Client: The target is bacterial molybdenum cofactor biosynthesis protein B: MSQENQNLSSKPIQCVVLTIHDGTSSNHDSSGKLIESLLHEGGHEVVYRRVVKQSEAAVREAFAEALADDECEVILTTGGIGVSHKDEVWDILHSLYQKRIDSFGNLLNTLIFAESGPACLYSRPSAGIIEKHPVFSLPLNSTSIRVALEKLILPELNTLVLEARK

The starting minibinder is: MTIDELIEAIKQAIRDKDVPKAKAILEQLKQALPRQEKINPTMALFLKEIEYHKLKRQIARLDERQRTGLNN

Computed backbone of the complex, before any changes:
Amino acid sequence: MSQENQNLSSKPIQCVVLTIHDGTSSNHDSSGKLIESLLHEGGHEVVYRRVVKQSEAAVREAFAEALADDECEVILTTGGIGVSHKDEVWDILHSLYQKRIDSFGNLLNTLIFAESGPACLYSRPSAGIIEKHPVFSLPLNSTSIRVALEKLILPELNTLVLEARK
Amino acid sequence: MTIDELIEAIKQAIRDKDVPKAKAILEQLKQALPRQEKINPTMALFLKEIEYHKLKRQIARLDERQRTGLNN
């Protein structure tokens, strides 16, 4: 009997969801609500959702707050990952990642290209480990969020949390 | 006081259960941390910002325990 199969837990993972967008209030955060709904459908929990303004100080503070929360095991963020001067999230996260999961962005953009064509060239989704926490950085649109959660994140989330803690 | 000295002083105030002192020093630490928009902060500064939030949570829990104890 394989011990690896007994270590794959179906325990709910406790997630923080951060929506990085200047024009969104927490009452109208459709992207964050979709992420929360998909996490719940996958058997997981959301510790809280927060809408964060797109500035380096606000984004770094929001990550520091989430990482200080004893309940938080995973951080999912959406928005701020294009190629304009306002899109700072990719650069901020790559200064914080202690390990990068470069395959996540590569696979997601491949799947999105197949779904919607080449506009994903201008989208920079990423994943990595910050202070033993998996972090996923997603586009704002609902199609990309669904593909990311259903095809990549949810199938491997419990395993990745265990790997990040080693 | 350095950031590390402020952190240790807050931890001591928490051990002493001195919520007003812990809060006062926590505010000093908040003011001592560099503004992230003005500075290209390092991982070392980010780790201190995480510690600030952890201490803030500890002070809040201690404050709540003392308030419920005072109400009993």
């Amino acid at each position: 009997m394989s011990q690896e199969n007994q270590n794959l837990s179906s325990k709910p993972i406790q997630c923080v969801v951060l929506t990085i967008h200047d024009g969104t209030s927490s009452n109208h955060d459709s992207s964050g609500k979709l992420i929360e709904s998909l996490l719940h459908e996958g058997g997981h929990e959301v510790v809280y959702r927060r809408v964060v303004k797109q500035s380096e100080a606000a984004v770094r503070e929001a990550f520091a707050e989430a990482l200080a929360d004893d309940e938080c095991e995973v951080i999912l963020t959406t928005g701020g990952i294009g190629v304009s001067h306002k899109d700072e999230v990719w650069d901020i996260l790559h200064s914080l990642y202690q390990k990068r999961i470069d395959s996540f962005g590569n696979l997601l953009n491949t799947l999105i290209f197949a779904e919607s064509g080449p506009a994903c060239l201008y989208s920079r989704p990423s994943a990595g480990i910050i202070e033993k926490h998996p972090v996923f950085s997603l586009p704002l649109n609902s199609t990309s969020i669904r593909v990311a959660l259903e095809k990549l994140i949810l199938p491997e989330l419990n395993t990745l949390v265990l790997e990040a803690r080693k | 006081m350095t950031i590390d000295e402020l952190i240790e002083a807050i931890k001591q105030a928490i051990r002493d259960k001195d919520v007003p002192k812990a809060k006062a020093i926590l505010e000093q630490l908040k003011q001592a941390l560099p503004r992230q928009e003005k500075i290209n902060p390092t991982m070392a500064l980010f780790l201190k910002e995480i510690e600030y939030h952890k201490l803030k949570r500890q002070i809040a829990r201690l404050d709540e325990r003392q308030r419920t104890g005072l109400n009993n």

Consultant: All structures here, and all verdicts on whether a change helps, harms or preserves binding, are computed rather than measured.

Client: The first trial changes the binder's Thr42→Ala. What happens?

Consultant: It is predicted to be deleterious. Thr42 sits in a loop and hydrogen-bonds through its backbone to the target's Arg60, while the variant cannot be placed reliably. Alanine has the same backbone atoms, so the cost may be indirect, perhaps through the loop's shape.

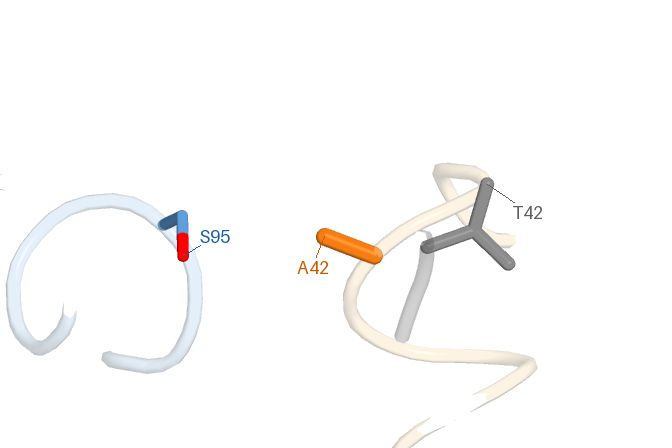
Thr42→Ala near the target's Ser95, with the old side chain gray, the new one orange and target residues blue. The close-ups each come from a single predicted structure, whose polar contacts are dashed; the text counts only contacts that most of the models share.

Client: What about Met43→Tyr, in the binder's third helix?

Consultant: The modelled interaction gets stronger. Methionine rests against the target's Leu96. Tyrosine keeps that contact and also reaches Gln98 and Glu131, hydrogen-bonding to both. A ring tipped with a hydroxyl seems to suit a spot where nonpolar surface meets polar groups. This becomes the running best.

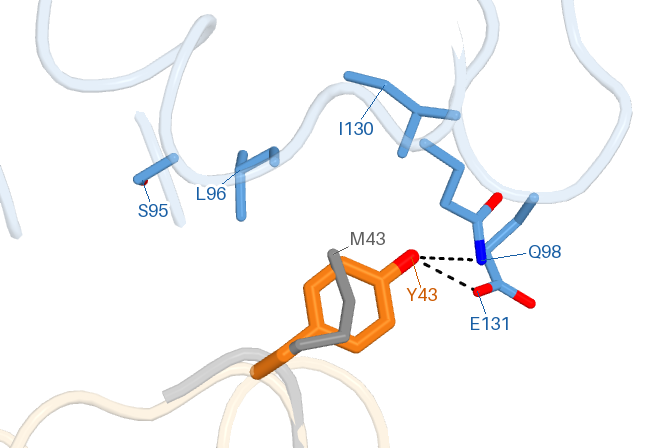
Met43→Tyr with the target's Leu96, Gln98 and Glu131.

Client: Next come Pro41→Lys and Leu47→Lys together.

Consultant: The pair is predicted to bind much worse, and no dependable pose emerges. The binder's loop residue Pro41 grazes the target's Glu56 and Arg60, and Leu47, in the third helix, lies against the target's Glu131. Lysine at 41 could loosen the loop or repel Arg60, but this trial cannot separate the changes.

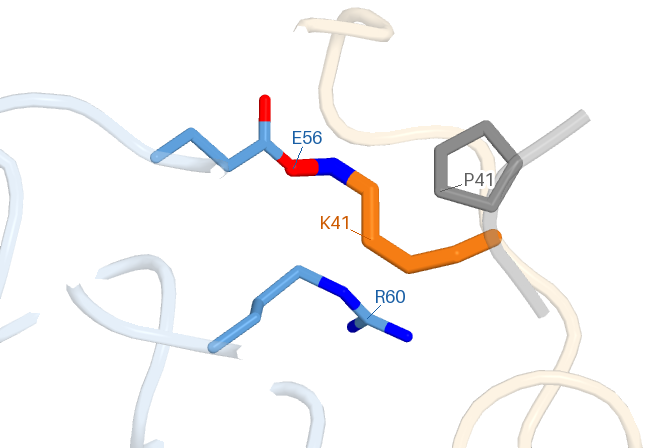
Pro41→Lys with the target's Glu56 and Arg60.

Client: And Leu47→Lys alone?

Consultant: That is predicted to be deleterious, though less so than the pair, suggesting that Lys41 adds harm of its own. Despite their opposite charges, Lys47 only brushes the target's Glu131 and forms no salt bridge. The binder's Thr42 also loses its backbone bond to the target's Arg60. Leucine's packing appears more useful here than a charge.

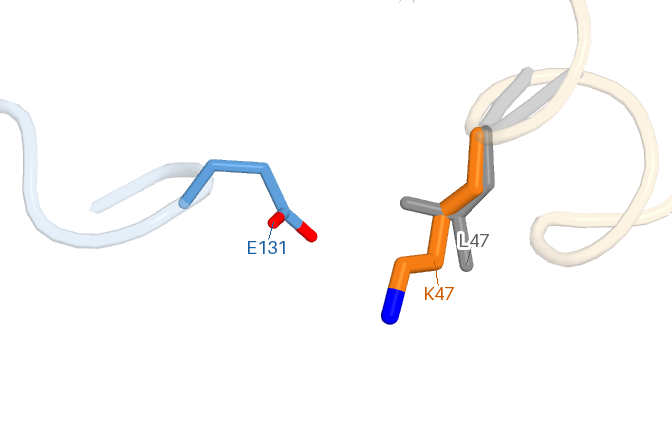
Leu47→Lys with the target's Glu131.

Client: How do Glu37→Lys and Pro41→Val fare?

Consultant: The modelled interaction gets weaker. Glu37, in the binder's second helix, forms a salt bridge with the target's Arg60; lysine lies against the target's Glu56 instead. Val41 packs against Arg60, but the backbone bond from the binder's Thr42 disappears. Either change could be responsible.

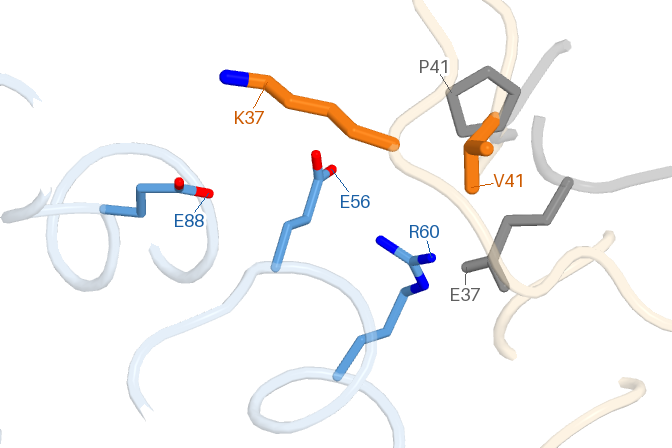
Glu37→Lys and Pro41→Val with the target's Glu56, Arg60 and Glu88, the old binder overlaid on the new pose.

Client: What about Glu49→Asp with Lys54→Met?

Consultant: Predicted binding is much worse, and the binder's placement becomes uncertain. Both sit in the third helix, Glu49 against the target's Glu61 and Ala64, and Lys54 against its Ala68. Aspartate keeps a negative charge near Glu61 and is less favorable in helices, while methionine removes a positive charge near an acidic surface. Either might hurt.

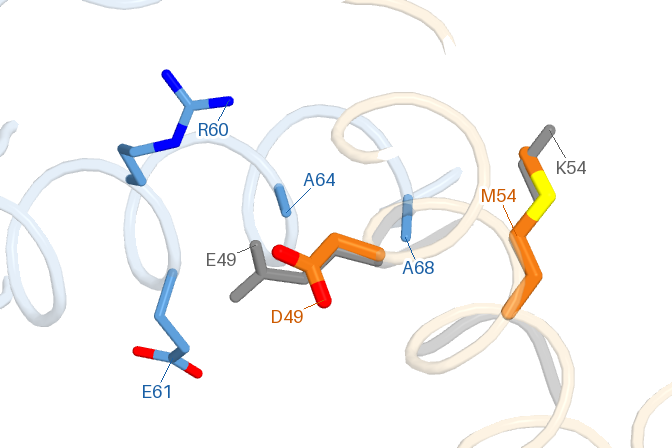
Glu49→Asp and Lys54→Met with the target's Arg60, Glu61, Ala64 and Ala68.

Client: Now Tyr43→Leu and His53→Phe.

Consultant: Together they are predicted to be strongly deleterious, leaving no trustworthy pose. Leucine cannot make Tyr43's hydrogen bonds to the target's Gln98 and Glu131. His53, in the third helix, lies over the target's Glu61, Ala64 and Glu65 and hydrogen-bonds to Glu61, a bond phenylalanine cannot make. This result does not say which loss matters.

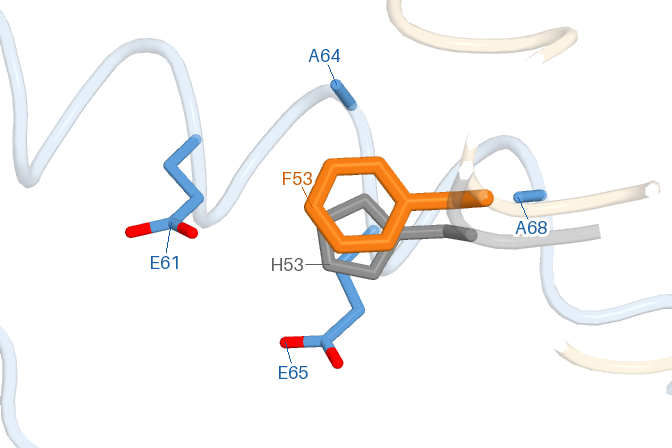
His53→Phe with the target's Glu61, Ala64, Glu65 and Ala68.

Client: What do Lys38→Ala and Glu49→Gln do?

Consultant: The modelled interaction gets much stronger. Position 38, in the binder's second helix, has no stable target contact before or after. Gln49 only skims the target's Arg60 and Ala64, where glutamate packed against Glu61 and Ala64. The binder's Pro41 gains a backbone hydrogen bond to Arg60, while its His53 stops packing against Glu61.

Removing a negative charge beside the target's Glu61 may relieve repulsion, but neither change is isolated. Both enter the running best.

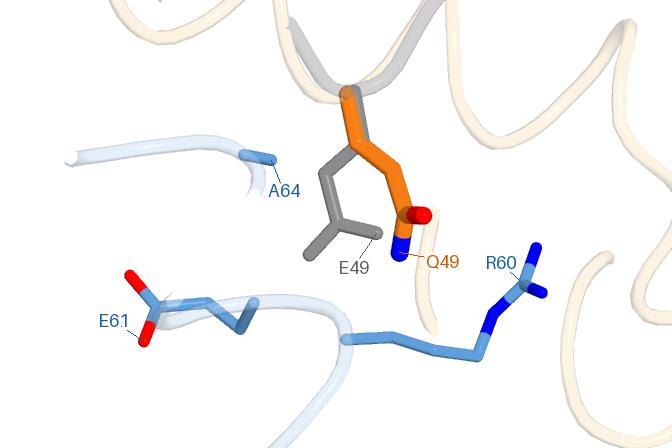
Glu49→Gln with the target's Arg60, Glu61 and Ala64.

Client: Further along the third helix, what about Arg57→Tyr?

Consultant: It is predicted to bind worse. Arginine packs against Asp69, in a target loop, and forms a salt bridge with it. Tyrosine settles on the target's Ala68 instead, which apparently does not make up for the lost charge pair.

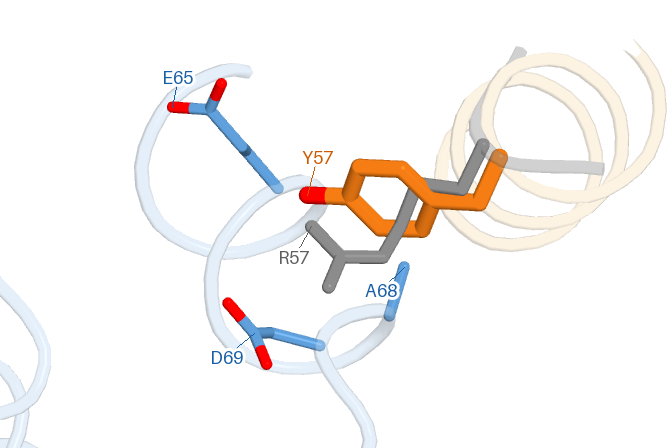
Arg57→Tyr with the target's Glu65, Ala68 and Asp69.

Client: And Glu37→Asp?

Consultant: The modelled interaction gets much weaker. The shorter acid loses the salt bridge to the target's Arg60 and finds no lasting partner. The binder's Pro41 and Thr42 lose their backbone bonds to Arg60, while its Gln36 now meets the target's Ala57. This region seems to shift, though the lost contacts alone need not explain so large a drop.

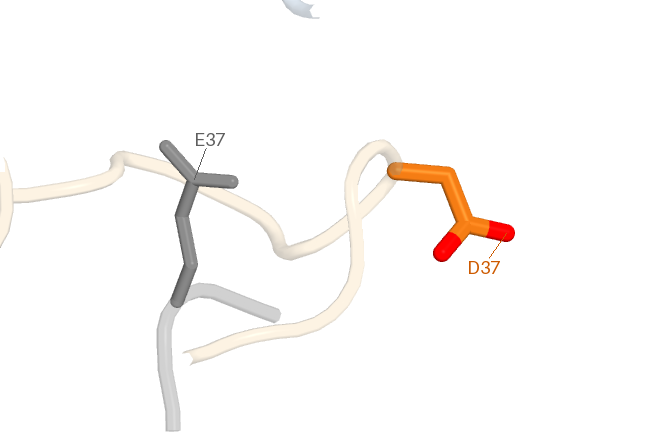
Glu37→Asp, with the old binder overlaid on the new pose and no target residue near enough to draw.

Client: What happens with Phe46→Tyr?

Consultant: It is predicted to be strongly deleterious. From the third helix, Phe46 nestles among the target's Arg60, Phe63, Ala64, Leu67 and Leu96. With tyrosine, no convincing complex emerges. This largely hydrophobic pocket probably offers an added hydroxyl neither room nor a partner.

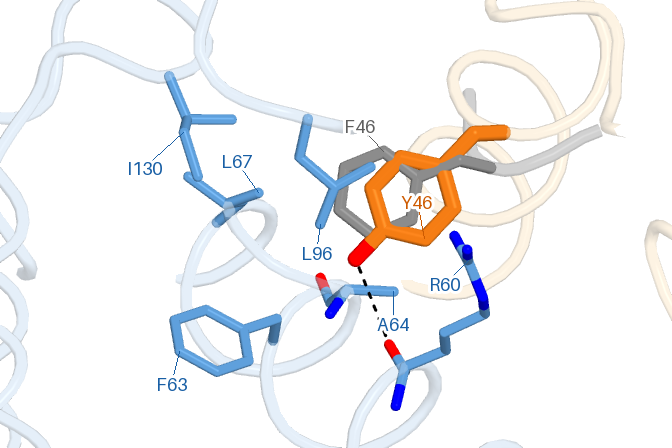
Phe46→Tyr with the target's Arg60, Phe63, Ala64, Leu67 and Leu96.

Client: Next are His53→Ser and Arg61→Tyr.

Consultant: This variant is predicted to bind much worse. Serine loses histidine's hydrogen bond to the target's Glu61 and makes only glancing contact with Ala64, Glu65 and Ala68. The binder's Arg61, in the third helix, just reaches the target's Asp70, whereas tyrosine holds no contact. The binder's Gln49 gains packing on the target's Ala64. Lost bulk at 53 is a plausible cause, as is lost charge at 61.

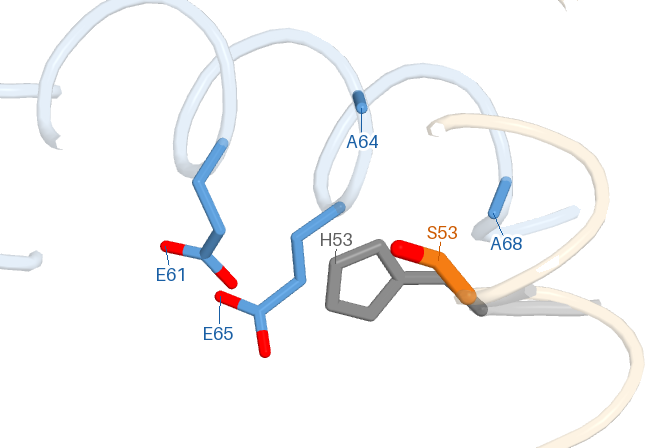
His53→Ser with the target's Glu61, Ala64, Glu65 and Ala68.

Client: How about Ile50→Phe?

Consultant: The modelled interaction becomes far weaker, with no reliable docking arrangement. Ile50, one helical turn from the binder's Phe46, fits against the target's Ala64, Leu67 and Ala68. Those small alanines let the helices approach closely, and an aromatic ring is probably too bulky for the gap.

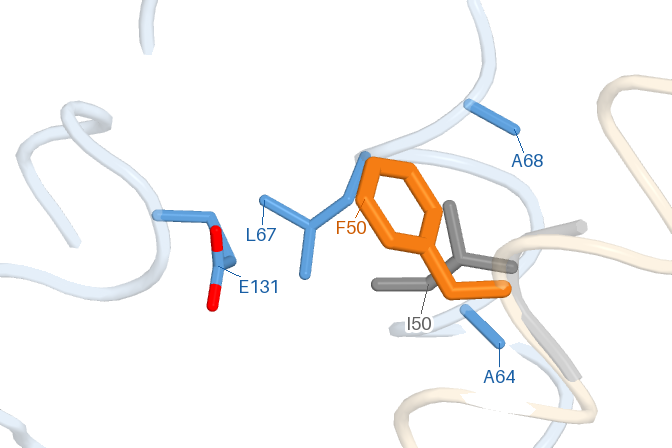
Ile50→Phe with the target's Ala64, Leu67, Ala68 and Glu131.

Client: And Tyr43→His with His53→Arg?

Consultant: They are predicted to be strongly deleterious. His43 keeps a hydrogen bond to the target's Gln98 but loses the one to Glu131, along with tyrosine's packing. Arg53 forms a salt bridge with the target's Glu61 and still covers Ala64 and Glu65. Meanwhile, the binder's Glu37, Pro41 and Thr42 lose their polar links to the target's Arg60. Whichever change is responsible, a new salt bridge does not guarantee a gain.

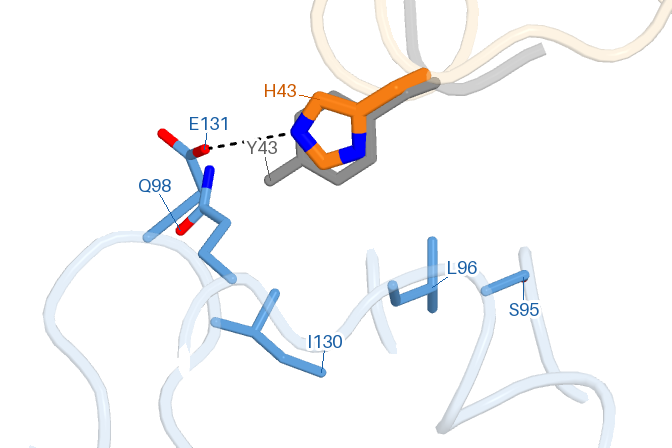
Tyr43→His with the target's Leu96, Gln98 and Glu131.

Client: What does Pro41→Gln do by itself?

Consultant: Predicted binding is much worse, and the pose is unresolved. In the running best, proline packs against the target's Arg60 and hydrogen-bonds to it through the backbone. Its ring may hold the loop in a useful shape, which would also fit the losses in the trials containing lysine or valine here.

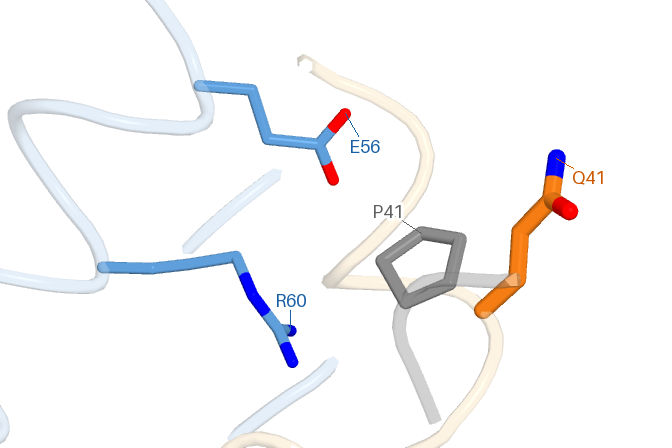
Pro41→Gln with the target's Glu56 and Arg60, the variant overlaid on the earlier design's pose.

Client: What about Arg57→Glu?

Consultant: The modelled interaction gets much weaker. The salt bridge to the target's Asp69 goes, glutamate makes no persistent contact, and the binder's Pro41 loses its backbone bond to the target's Arg60. The penalty exceeds tyrosine's, as one would expect if attraction to Asp69 turns into repulsion.

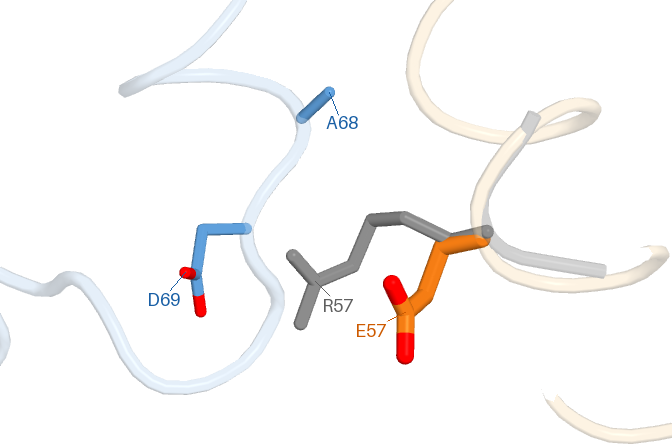
Arg57→Glu with the target's Ala68 and Asp69.

Client: Now Glu37→Leu together with His53→Phe.

Consultant: The pair is predicted to be beneficial and joins the running best. Phe53 gives up the hydrogen bond to the target's Glu61 but spreads over Glu61, Ala64 and Glu65, and the binder's Gln49 gains packing on Ala64. Leu37 has no consistent target contact. The target's Arg60 loses its salt bridge, its backbone bonds from the binder's Pro41 and Thr42, and its packing with the binder's Phe46.

So those links are dispensable here. Broader ring packing or leucine's liking for helices may compensate, but neither change can claim the credit. The result also hints that Leu43 drove the earlier loss involving Phe53, although the background differs.

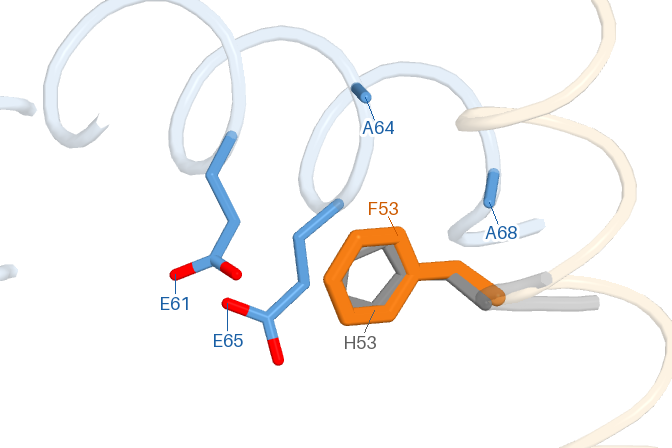
His53→Phe with the target's Glu61, Ala64, Glu65 and Ala68.

Client: How do Phe46→Asp and Ile50→Val fare?

Consultant: They are predicted to bind much worse. Asp46 forms a salt bridge with the target's Arg60 and still touches Leu96, but leaves Phe63, Ala64 and Leu67. Val50 keeps isoleucine's partners, the target's Ala64, Leu67 and Ala68. The binder's Gln49 gains contact with the target's Glu61, while its Pro41 comes off Arg60. Emptying the hydrophobic pocket seems the likelier cause, though valine is not tested alone.

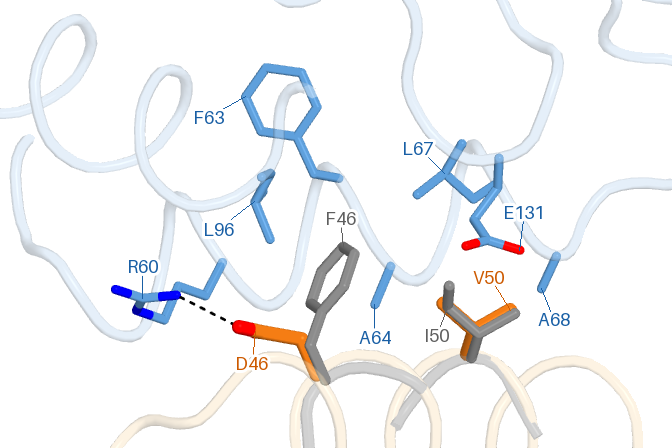
Phe46→Asp and Ile50→Val with the target's Arg60, Phe63, Ala64, Leu67, Ala68 and Leu96.

Client: Which design is best overall?

Consultant: The one carrying Glu37→Leu, Lys38→Ala, Met43→Tyr, Glu49→Gln and His53→Phe. It is predicted to bind much better than the start, and its interface is modelled with confidence.

Its sequence is: MTIDELIEAIKQAIRDKDVPKAKAILEQLKQALPRQLAINPTYALFLKQIEYFKLKRQIARLDERQRTGLNN

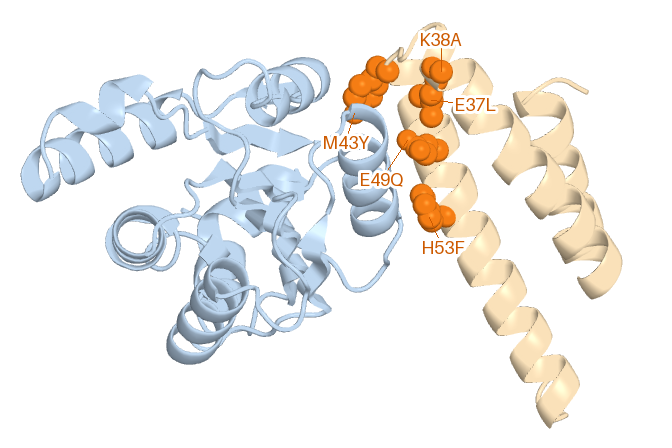
The final complex, with the target pale blue, the binder pale orange and the side chains that differ from the start as orange spheres.

Client: What does this target want from a binder?

Consultant: The predictions favor a helix with a closely fitted hydrophobic center. The binder's Phe46 fills the pocket formed by the target's Phe63, Ala64, Leu67 and Leu96, while its Ile50 lies against the target's Ala64, Leu67 and Ala68. At one end, the binder's Tyr43 combines packing with hydrogen bonds to the target's Gln98 and Glu131, Leu47 leans on Glu131, and Pro41 rests against the target's Arg60.

At the other end they favor positive charge. The binder's Arg57 pairs with the target's Asp69, and in the final model its Arg61 pairs with the target's Asp70, while Lys54 touches the target's Ala68. In between, they lean toward a neutral Gln49 and an aromatic Phe53 over the target's Ala64, though both arrive alongside other changes.

The predictions argue against polar groups at binder position 46, extra bulk at 50, lysine at 47, aspartate at 37, and replacing Pro41 or Arg57, especially the latter with an acid. Thr42 and Tyr43 also look worth keeping. Above all, they favor preserving the central packing over trading it for a salt bridge.